# Substitutions in a minibinder against holo-[acyl-carrier-protein] synthase

The target is holo-[acyl-carrier-protein] synthase from the Terrabacteria group.

Target sequence: MVTKFAHGIDIVEIDRVADVIARHGERFLNRVYTPDEIAHCRGRVPELAARFAAKEAVMKALGTGVRGVGWKDIEVLPNRRGKPLVFLYGRGAKRAEDIQLRGLEISMTHSRDFAMASVVGERAMTEIEDTPRRGENALRLIKEKGLR

Starting binder sequence: ELYVDVDIPKKYAKKTPEIVKLVIKVQKEQLKKLAKRLGLKSGTLIINFRFPTPKGKEVFLIIKLTLDEKGKVTAEIVKINDEEYKKAFEKVVS

Backbone model:
């Protein structure tokens, strides 16, 4: 059996998130973030932008696109040491079970202008579903598309 | 070996160094975390960047992240087809 990975990466402009918050306020926040995420971020736009990128990265890793997983099905909160953890609910949890995902490791960061997140997790799989390609047997290719 | 492909659109051409630095930083952290989770003693992550200069020349930059047995991740430039950016990114990976 070969280890298969679910992976995703996303980058977002911090000013884009700030603009959406300025225009829509609590409506945007309540649509995208859980109450605990809102309370944790305390209005800090870079932290909110990083979680927005994280949710996008998780959706890419789950491979659901536009039909599967809602924003609040994905929650990113730190443990007591400040390490970010990903929690999946509803359709997110169901999709993770369907692809036999054992967990997601997340890294988030931001610069002056951008926030970014990367997620990776191992999947259990059968040999039929994930026949190795010639010359590449151990790890999946991770791809990240440029910013919009 | 893990691969990440990053295409940076032209509208961010002036911010490319910031984006490249950010990607390298987060992918170093990701490789360290993955290695710890899986008990890996070595590993490689290849980041393939593709982006235009402001004048429209296409630049290819390949960064290799290497995990050592002590859990440290280092970055090096494997390939770049632009001398001006080569100098800029040597500072980023040093």
């Amino acid at each position: 059996m070969v280890t298969k990975f679910a992976h995703g990466i996303d980058i977002v402009e911090i000013d884009r998130v700030a603009d959406v918050i300025a225009r829509h306020g609590e409506r945007f926040l309540n649509r995208v973030y859980t109450p605990d995420e809102i309370a944790h971020c305390r209005g800090r736009v870079p932290e909110l932008a990083a979680r927005f990128a994280a949710k996008e990265a998780v959706m890419k890793a789950l491979g659901t696109g536009v039909r599967g997983v809602g924003w609040k099905d994905i929650e990113v909160l730190p443990n007591r040491r400040g390490k970010p953890l990903v929690f999946l609910y509803g359709r997110g949890a169901k999709r993770a079970e369907d692809i036999q995902l054992r967990g997601l490791e997340i890294s988030m960061t931001h610069s002056r202008d951008f926030a970014m997140a990367s997620v990776v997790g191992e999947r259990a799989m059968t040999e039929i579903e994930d026949t190795p390609r010639r010359g590449e047997n151990a790890l999946r290719l991770i791809k990240e598309k440029g910013l919009r | 070996e893990l691969y990440v492909d990053v295409d940076i659109p032209k509208k961010y051409a002036k911010k490319t160094p910031e984006i490249v630095k950010l990607v390298i930083k987060v992918q170093k952290e990701q490789l360290k975390k993955l290695a710890k989770r899986l008990g890996l003693k070595s590993g490689t992550l290849i980041i393939n960047f593709r982006f235009p200069t402001p004048k429209g020349k296409e630049v290819f930059l390949i960064i290799k992240l290497t995990l050592d047995e002590k859990g440290k991740v280092t970055a090096e430039i494997v390939k770049i087809n632009d001398e001006e950016y080569k100098k800029a990114f040597e500072k980023v990976v040093s």

All structures and changes in binding are computational predictions, and none has been checked by experiment.

Trial 1. The starting binder receives Val6Phe, Pro9Ile, Leu22Ile and Gln30Ser. Val6 and Pro9 make no lasting contact, Leu22 rests against target Thr109, His110, Phe114 and Met116, and Gln30 hydrogen-bonds to target Glu105 and Ser118. For this variant, the interface is predicted to bind far worse. No reliable bound arrangement emerges to show why, although the two interface positions are the likelier causes. The starting binder remains the working design.

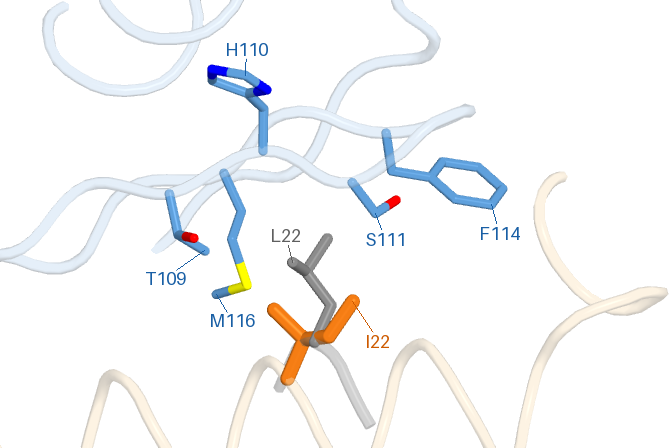
Leu22Ile is shown near target Thr109, Phe114 and Met116, with the old side chain gray, the new one orange and target residues blue. Here and below, any dashes link polar atoms that lie close in one sampled model; the text follows the consensus of the predictions, so the two can differ.

Trial 2. Pro9Met alters a binder loop residue without steady contacts, and Lys33Tyr replaces a helix lysine that touches target Glu105 and hydrogen-bonds to Ile106 and Ser107. Put simply, the pair is predicted to leave the binder holding about as before. Tyr33 lies against target Glu105 and Val120 in a shifted pose, so added packing may offset the lost hydrogen bonds. Neither substitution is kept.

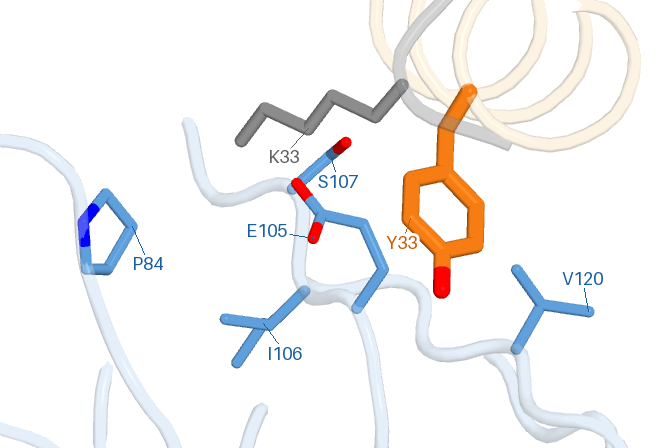
Lys33Tyr is shown with target Glu105, Ile106, Ser107 and Val120.

Trial 3. Glu1Leu changes the binder's first residue, which has no stable partner, and Val26Leu enlarges a side chain seated on target Ser107, Thr109 and Met116. The expectation is that binding is essentially unchanged. Leu26 additionally reaches target Ile9, Met108, Ala117 and Ser118, suggesting that there is room here but little reward for filling it. The working design stands.

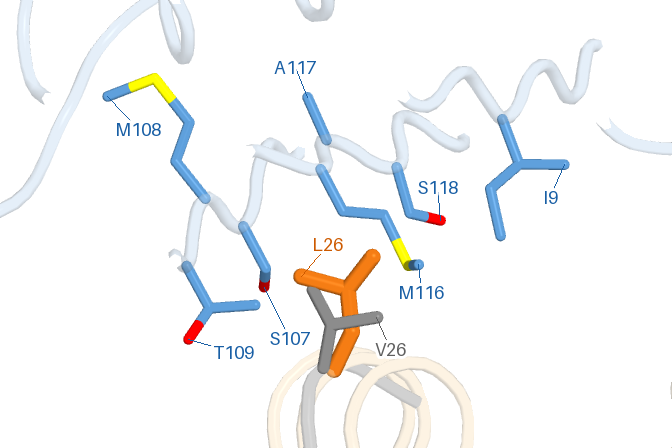
Val26Leu is shown with target Ile9, Ser107, Thr109 and Met116.

Trial 4. Ile19Met is paired with Leu38Ser. Binder Ile19 contacts target Ile11 and Phe114, while Leu38, at the helix's other end, meets target Phe5 and Glu122. With both in place, predicted binding falls sharply. Met19 keeps the same partners, whereas Ser38 only grazes target Glu122. Lost nonpolar packing is a plausible cause, although the methionine may contribute. Both are dropped.

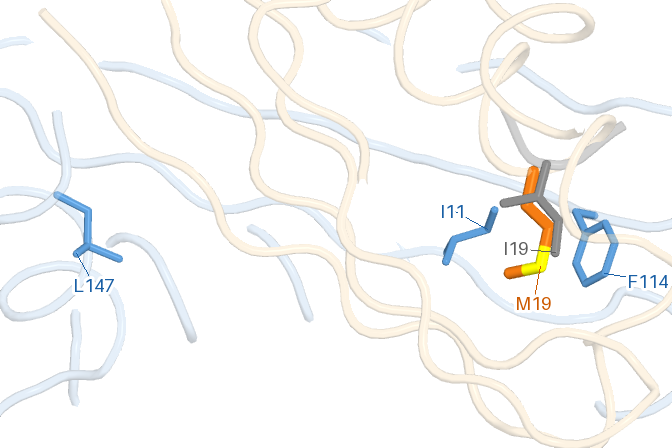
Ile19Met is shown with target Ile11 and Phe114.

Trial 5. The substitutions are Tyr3Met, Lys15Trp, Leu22Trp and Gln30His. Binder Tyr3 brushes target Ile142 and Lys143, Lys15 forms a salt bridge with target Asp113, and Leu22 and Gln30 face the target's strands. For this variant, the modelled interface binds worse. The pose shifts, Trp22 reaches toward target Ser118, and Trp15 and His30 offer packing in place of the salt bridge and hydrogen bonds. Those polar losses may outweigh the added bulk, and the set is discarded.

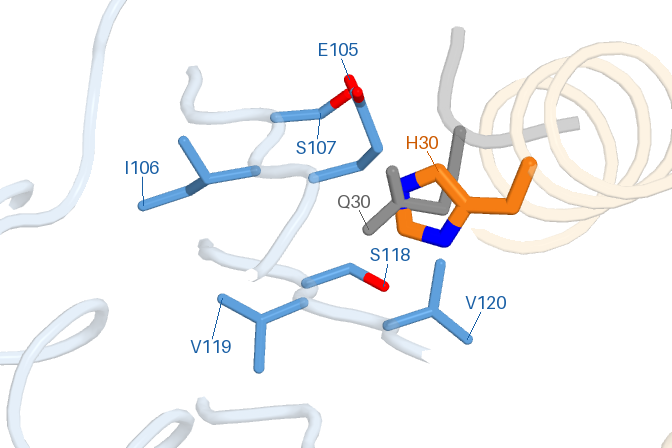
Gln30His is shown with target Glu105, Ser118 and Val120.

Trial 6. Asp5Glu lengthens a binder strand residue that skims target Leu141 and Ile142, and Gln30Asn shortens the amide bonded to target Glu105 and Ser118. In short, the pair is predicted to make the binder hold more tightly. Glu5 has no steady partner, while Asn30 hydrogen-bonds to the backbone and side chain of both target Ser107 and Ser118. Binder Val23 also gains target Ile9, and Leu34 gains target Val120. The shorter amide probably seats the helix better, though it is not tested alone. Both substitutions enter the working design.

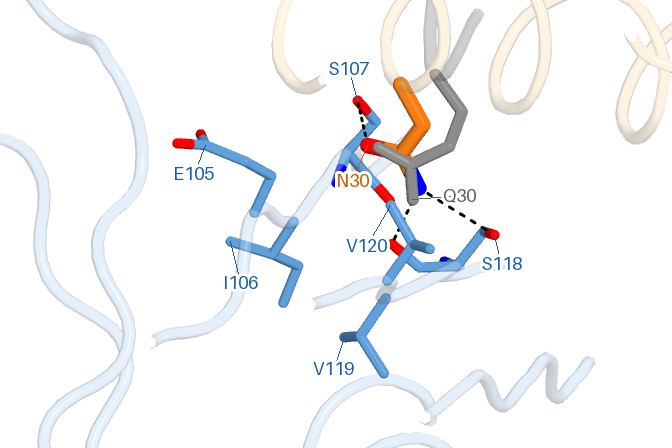
Gln30Asn is shown with target Ser107, Ser118 and Val120.

Trial 7. Ile24Leu and Leu34Ile exchange isomers on the binder helix, where Ile24 has no regular contact and Leu34 sits against target Phe5 and Val120. The prediction is that binding stays about the same. Ile34 retains both partners, so this nonpolar patch appears to accept either shape. Neither is carried forward.

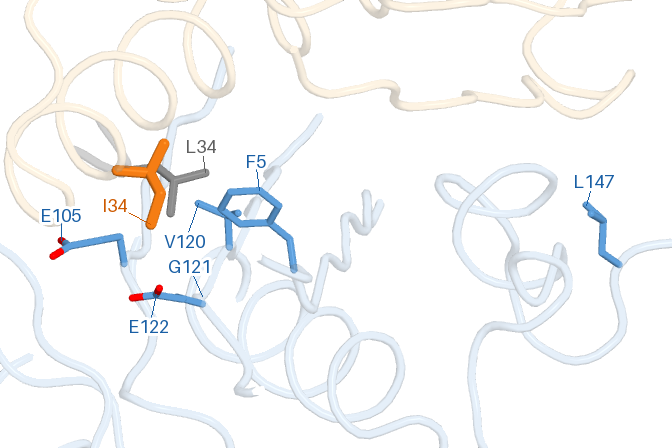
Leu34Ile is shown with target Phe5 and Val120.

Trial 8. Lys25Asp reverses the charge of a binder residue hydrogen-bonded to target Thr109, and Asn30Trp replaces the amide bridging target Ser107 and Ser118. With these in place, computed binding drops steeply. The binder cannot be placed with confidence. An indole is plausibly too large for the asparagine's site, but the charge reversal may also matter. The working design is unchanged.

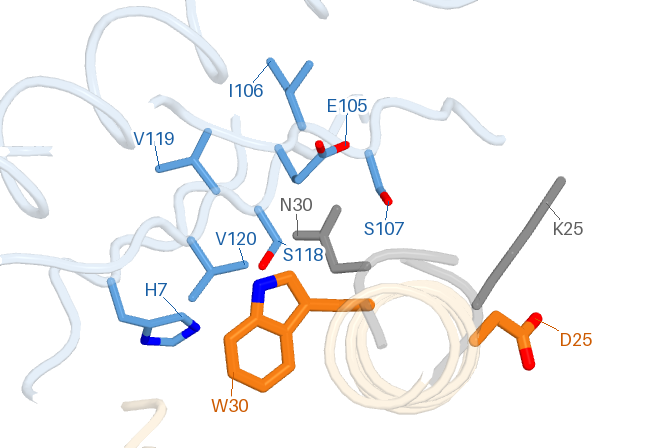
Asn30Trp and Lys25Asp are shown with target Ser107, Ser118 and Val120.

Trial 9. This trial combines Leu2Thr, Lys15His, Val23Phe and Leu34Arg. Binder Leu2 and Leu34 both touch target Phe5, Lys15 pairs with target Asp113, and Val23 contacts target Ile9 and Met116. For this variant, the predicted interface is far weaker. No dependable pose is available, but a charge on the nonpolar patch, crowding at position 23 and loss of the salt bridge are all possible causes. None is retained.

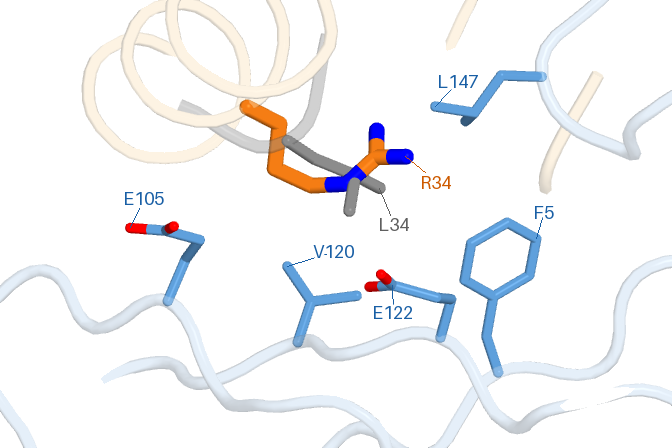
Leu34Arg, overlaid on the earlier design's pose, is shown with target Phe5, Val120 and Glu122.

Trial 10. Glu1Ala and Leu2Asp alter the binder's N-terminus, where Glu1 grazes the target's last three residues and Leu2 lies on target Phe5. Put simply, the binder is expected to hold much as before. In a shifted pose, its first three residues form backbone hydrogen bonds with target His7, and Asp2 pairs with target Lys4. These gains may be cancelled by Asp2 approaching target Asp130 and binder Glu18 losing its bond to target Ser111. The pair is not adopted.

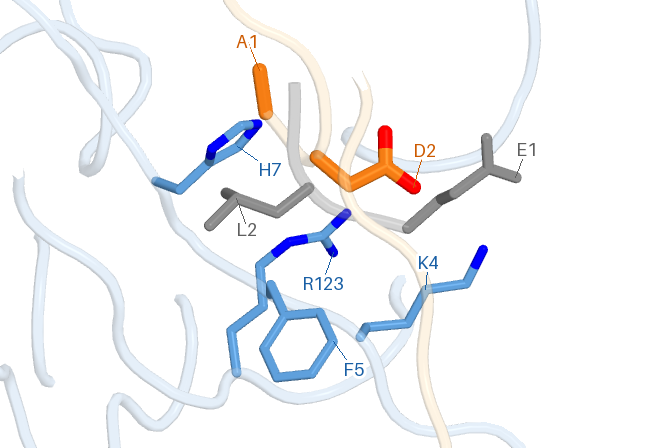
Leu2Asp and Glu1Ala are shown with target Lys4, Phe5 and His7, with the old binder overlaid on the new pose.

Trial 11. The substitutions are Ile19Leu, Val23Ala, Gln27Asn and Lys79Gly. Binder Ile19 touches target Ile11 and Phe114, Val23 touches target Ile9 and Met116, Gln27 hydrogen-bonds to target Ser118, and Lys79 has no steady contact. The expectation is that together they strengthen binding. Leu19 adds target Met116, Ala23 keeps only that residue, and Asn27 preserves the hydrogen bond. The pose shifts, bringing binder Leu2, Tyr3 and Val6 onto target Val120, His7 and Ile9, respectively. Smaller helix side chains may let the first strand settle alongside, although no single substitution can be credited. All four join the working design.

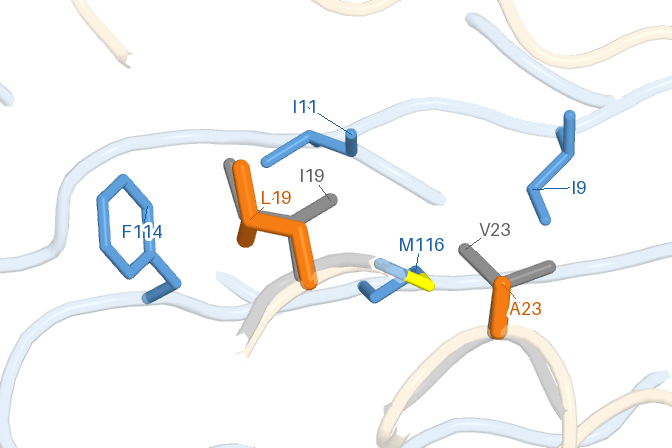
Ile19Leu and Val23Ala are shown with target Ile9, Ile11, Phe114 and Met116, with the old binder overlaid on the new pose.

Trial 12. Val6Leu enlarges a binder strand residue resting on target Ile9, and Phe60Thr replaces one with no lasting target contact. With both in place, predicted binding falls. Leu6 keeps target Ile9 and adds Ile11, while Thr60 remains unengaged, so the contacts do not explain the decline. Both are set aside.

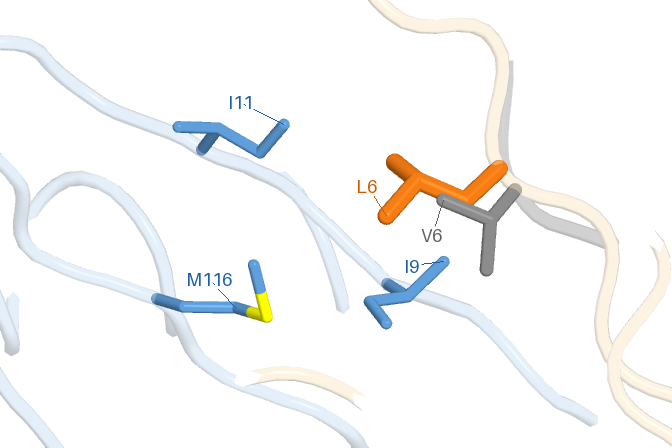
Val6Leu is shown with target Ile9, Ile11 and Met116.

Trial 13. Phe60Thr is now paired with Asn48Ile, and neither original strand residue steadily touches the target. For this variant, the modelled interface binds about equally well. Ile48 picks up target Gly135. The comparison points to Val6Leu as the likelier liability in trial 12, unless Ile48 compensates for a cost of Thr60. The working design stays as it is.

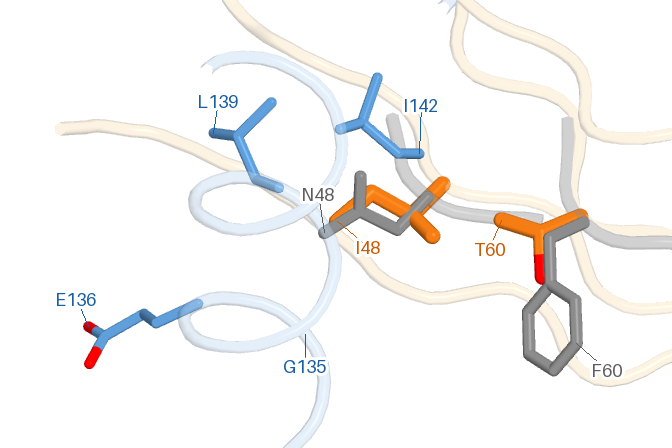
Asn48Ile and Phe60Thr are shown with target Gly135, Leu139 and Ile142.

Trial 14. The binder receives Leu2Phe, Ala23Val, Lys25His and Glu29Tyr. Leu2 contacts target Phe5 and Val120, Ala23 contacts target Met116, and Lys25 and Glu29 hydrogen-bond to target Thr109 and Ser107, respectively. In short, the set is predicted to make the binder hold far less tightly. Phe2 keeps its partners and Val23 regains target Ile9, but both hydrogen bonds disappear. So do the bond from binder Tyr3 to target His7 and the salt bridge from binder Arg37 to target Glu122. These polar losses probably contribute, and the set is rejected.

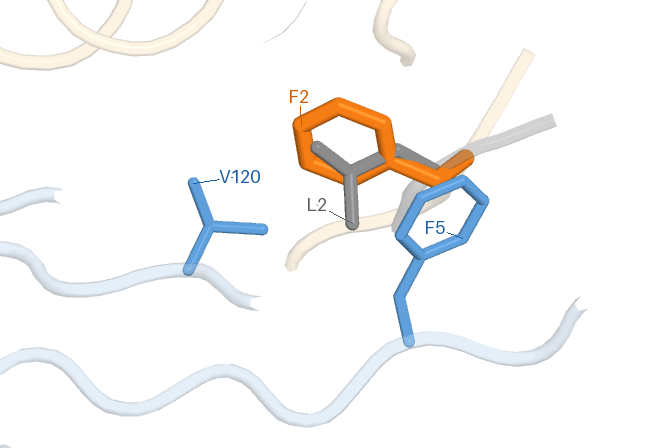
Leu2Phe is shown with target Phe5 and Val120.

Trial 15. This trial combines Glu5Ile, Lys15Gln, Leu19Tyr and Leu34Asp. Binder Glu5 now touches target His7, Lys15 pairs with target Asp113, and the two leucines cover nonpolar patches around target Ile11 and Phe5. The prediction is that binding weakens greatly. With no reliable pose the cause is uncertain, but as in trial 9, position 34 gains a charge while position 15 loses its lysine. Nothing is carried forward.

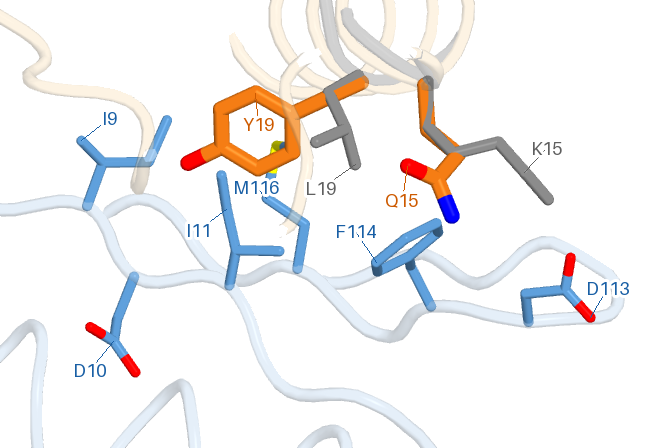
Leu19Tyr and Lys15Gln, overlaid on the earlier design's pose, are shown with target Ile11, Asp113 and Phe114.

Trial 16. The substitutions are Glu18Ile, Leu22His, Asn48Gly and Arg50His. Binder Glu18 hydrogen-bonds to target Ser111, Leu22 lies against target Thr109, Ser111 and Met116, and the other two lack steady contacts. With these in place, computed binding falls markedly. No trustworthy complex emerges. Removing a hydrogen-bonding group and putting a polar ring at a packed leucine site could each be responsible. The working design is retained.

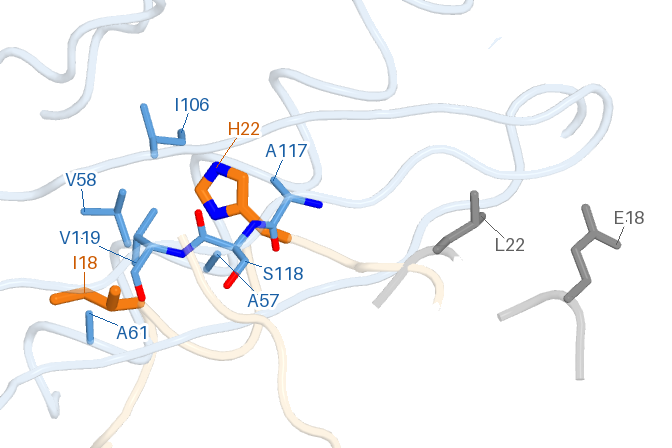
Leu22His and Glu18Ile, overlaid on the earlier design's pose, are shown with target Ile106, Ala117, Ser118 and Val119.

The best design is that of trial 11, which carries Asp5Glu, Ile19Leu, Val23Ala, Gln27Asn, Gln30Asn and Lys79Gly. It is predicted to bind far better than the starting binder, with a confidently modelled interface.

Final binder sequence: ELYVEVDIPKKYAKKTPELVKLAIKVNKENLKKLAKRLGLKSGTLIINFRFPTPKGKEVFLIIKLTLDEKGKVTAEIVGINDEEYKKAFEKVVS

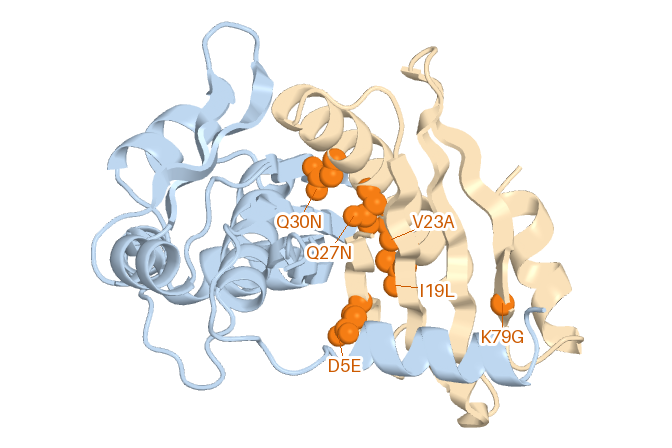
The final complex is shown with the target pale blue, the binder pale orange and side chains that differ from the start as orange spheres.

The predictions favor a binder helix laid across the target's strands, with aliphatic side chains toward both ends. Binder Leu19, Leu22, Ala23 and Val26 cover the region around target Ile11, Phe114 and Met116. Leucine or isoleucine at position 34 covers target Phe5 and Val120, with binder Leu38 nearby. Between these patches, short amides are favored, with binder Asn27 bonding to target Ser118 and Asn30 to both target Ser107 and Ser118.

Along the edges, the favored design keeps salt bridges from binder Lys15 to target Asp113 and from binder Arg37 to target Glu105 and Glu122. It also keeps hydrogen bonds from binder Glu18, Lys25 and Glu29, and a first strand running beside target His7 and Ile9. Although the evidence comes from combined substitutions, the predictions argue against charge at binder position 34, rings at 19, 22, 23 or 30, and serine at 30 or 38. Extra contact from a larger side chain does not by itself promise tighter predicted binding.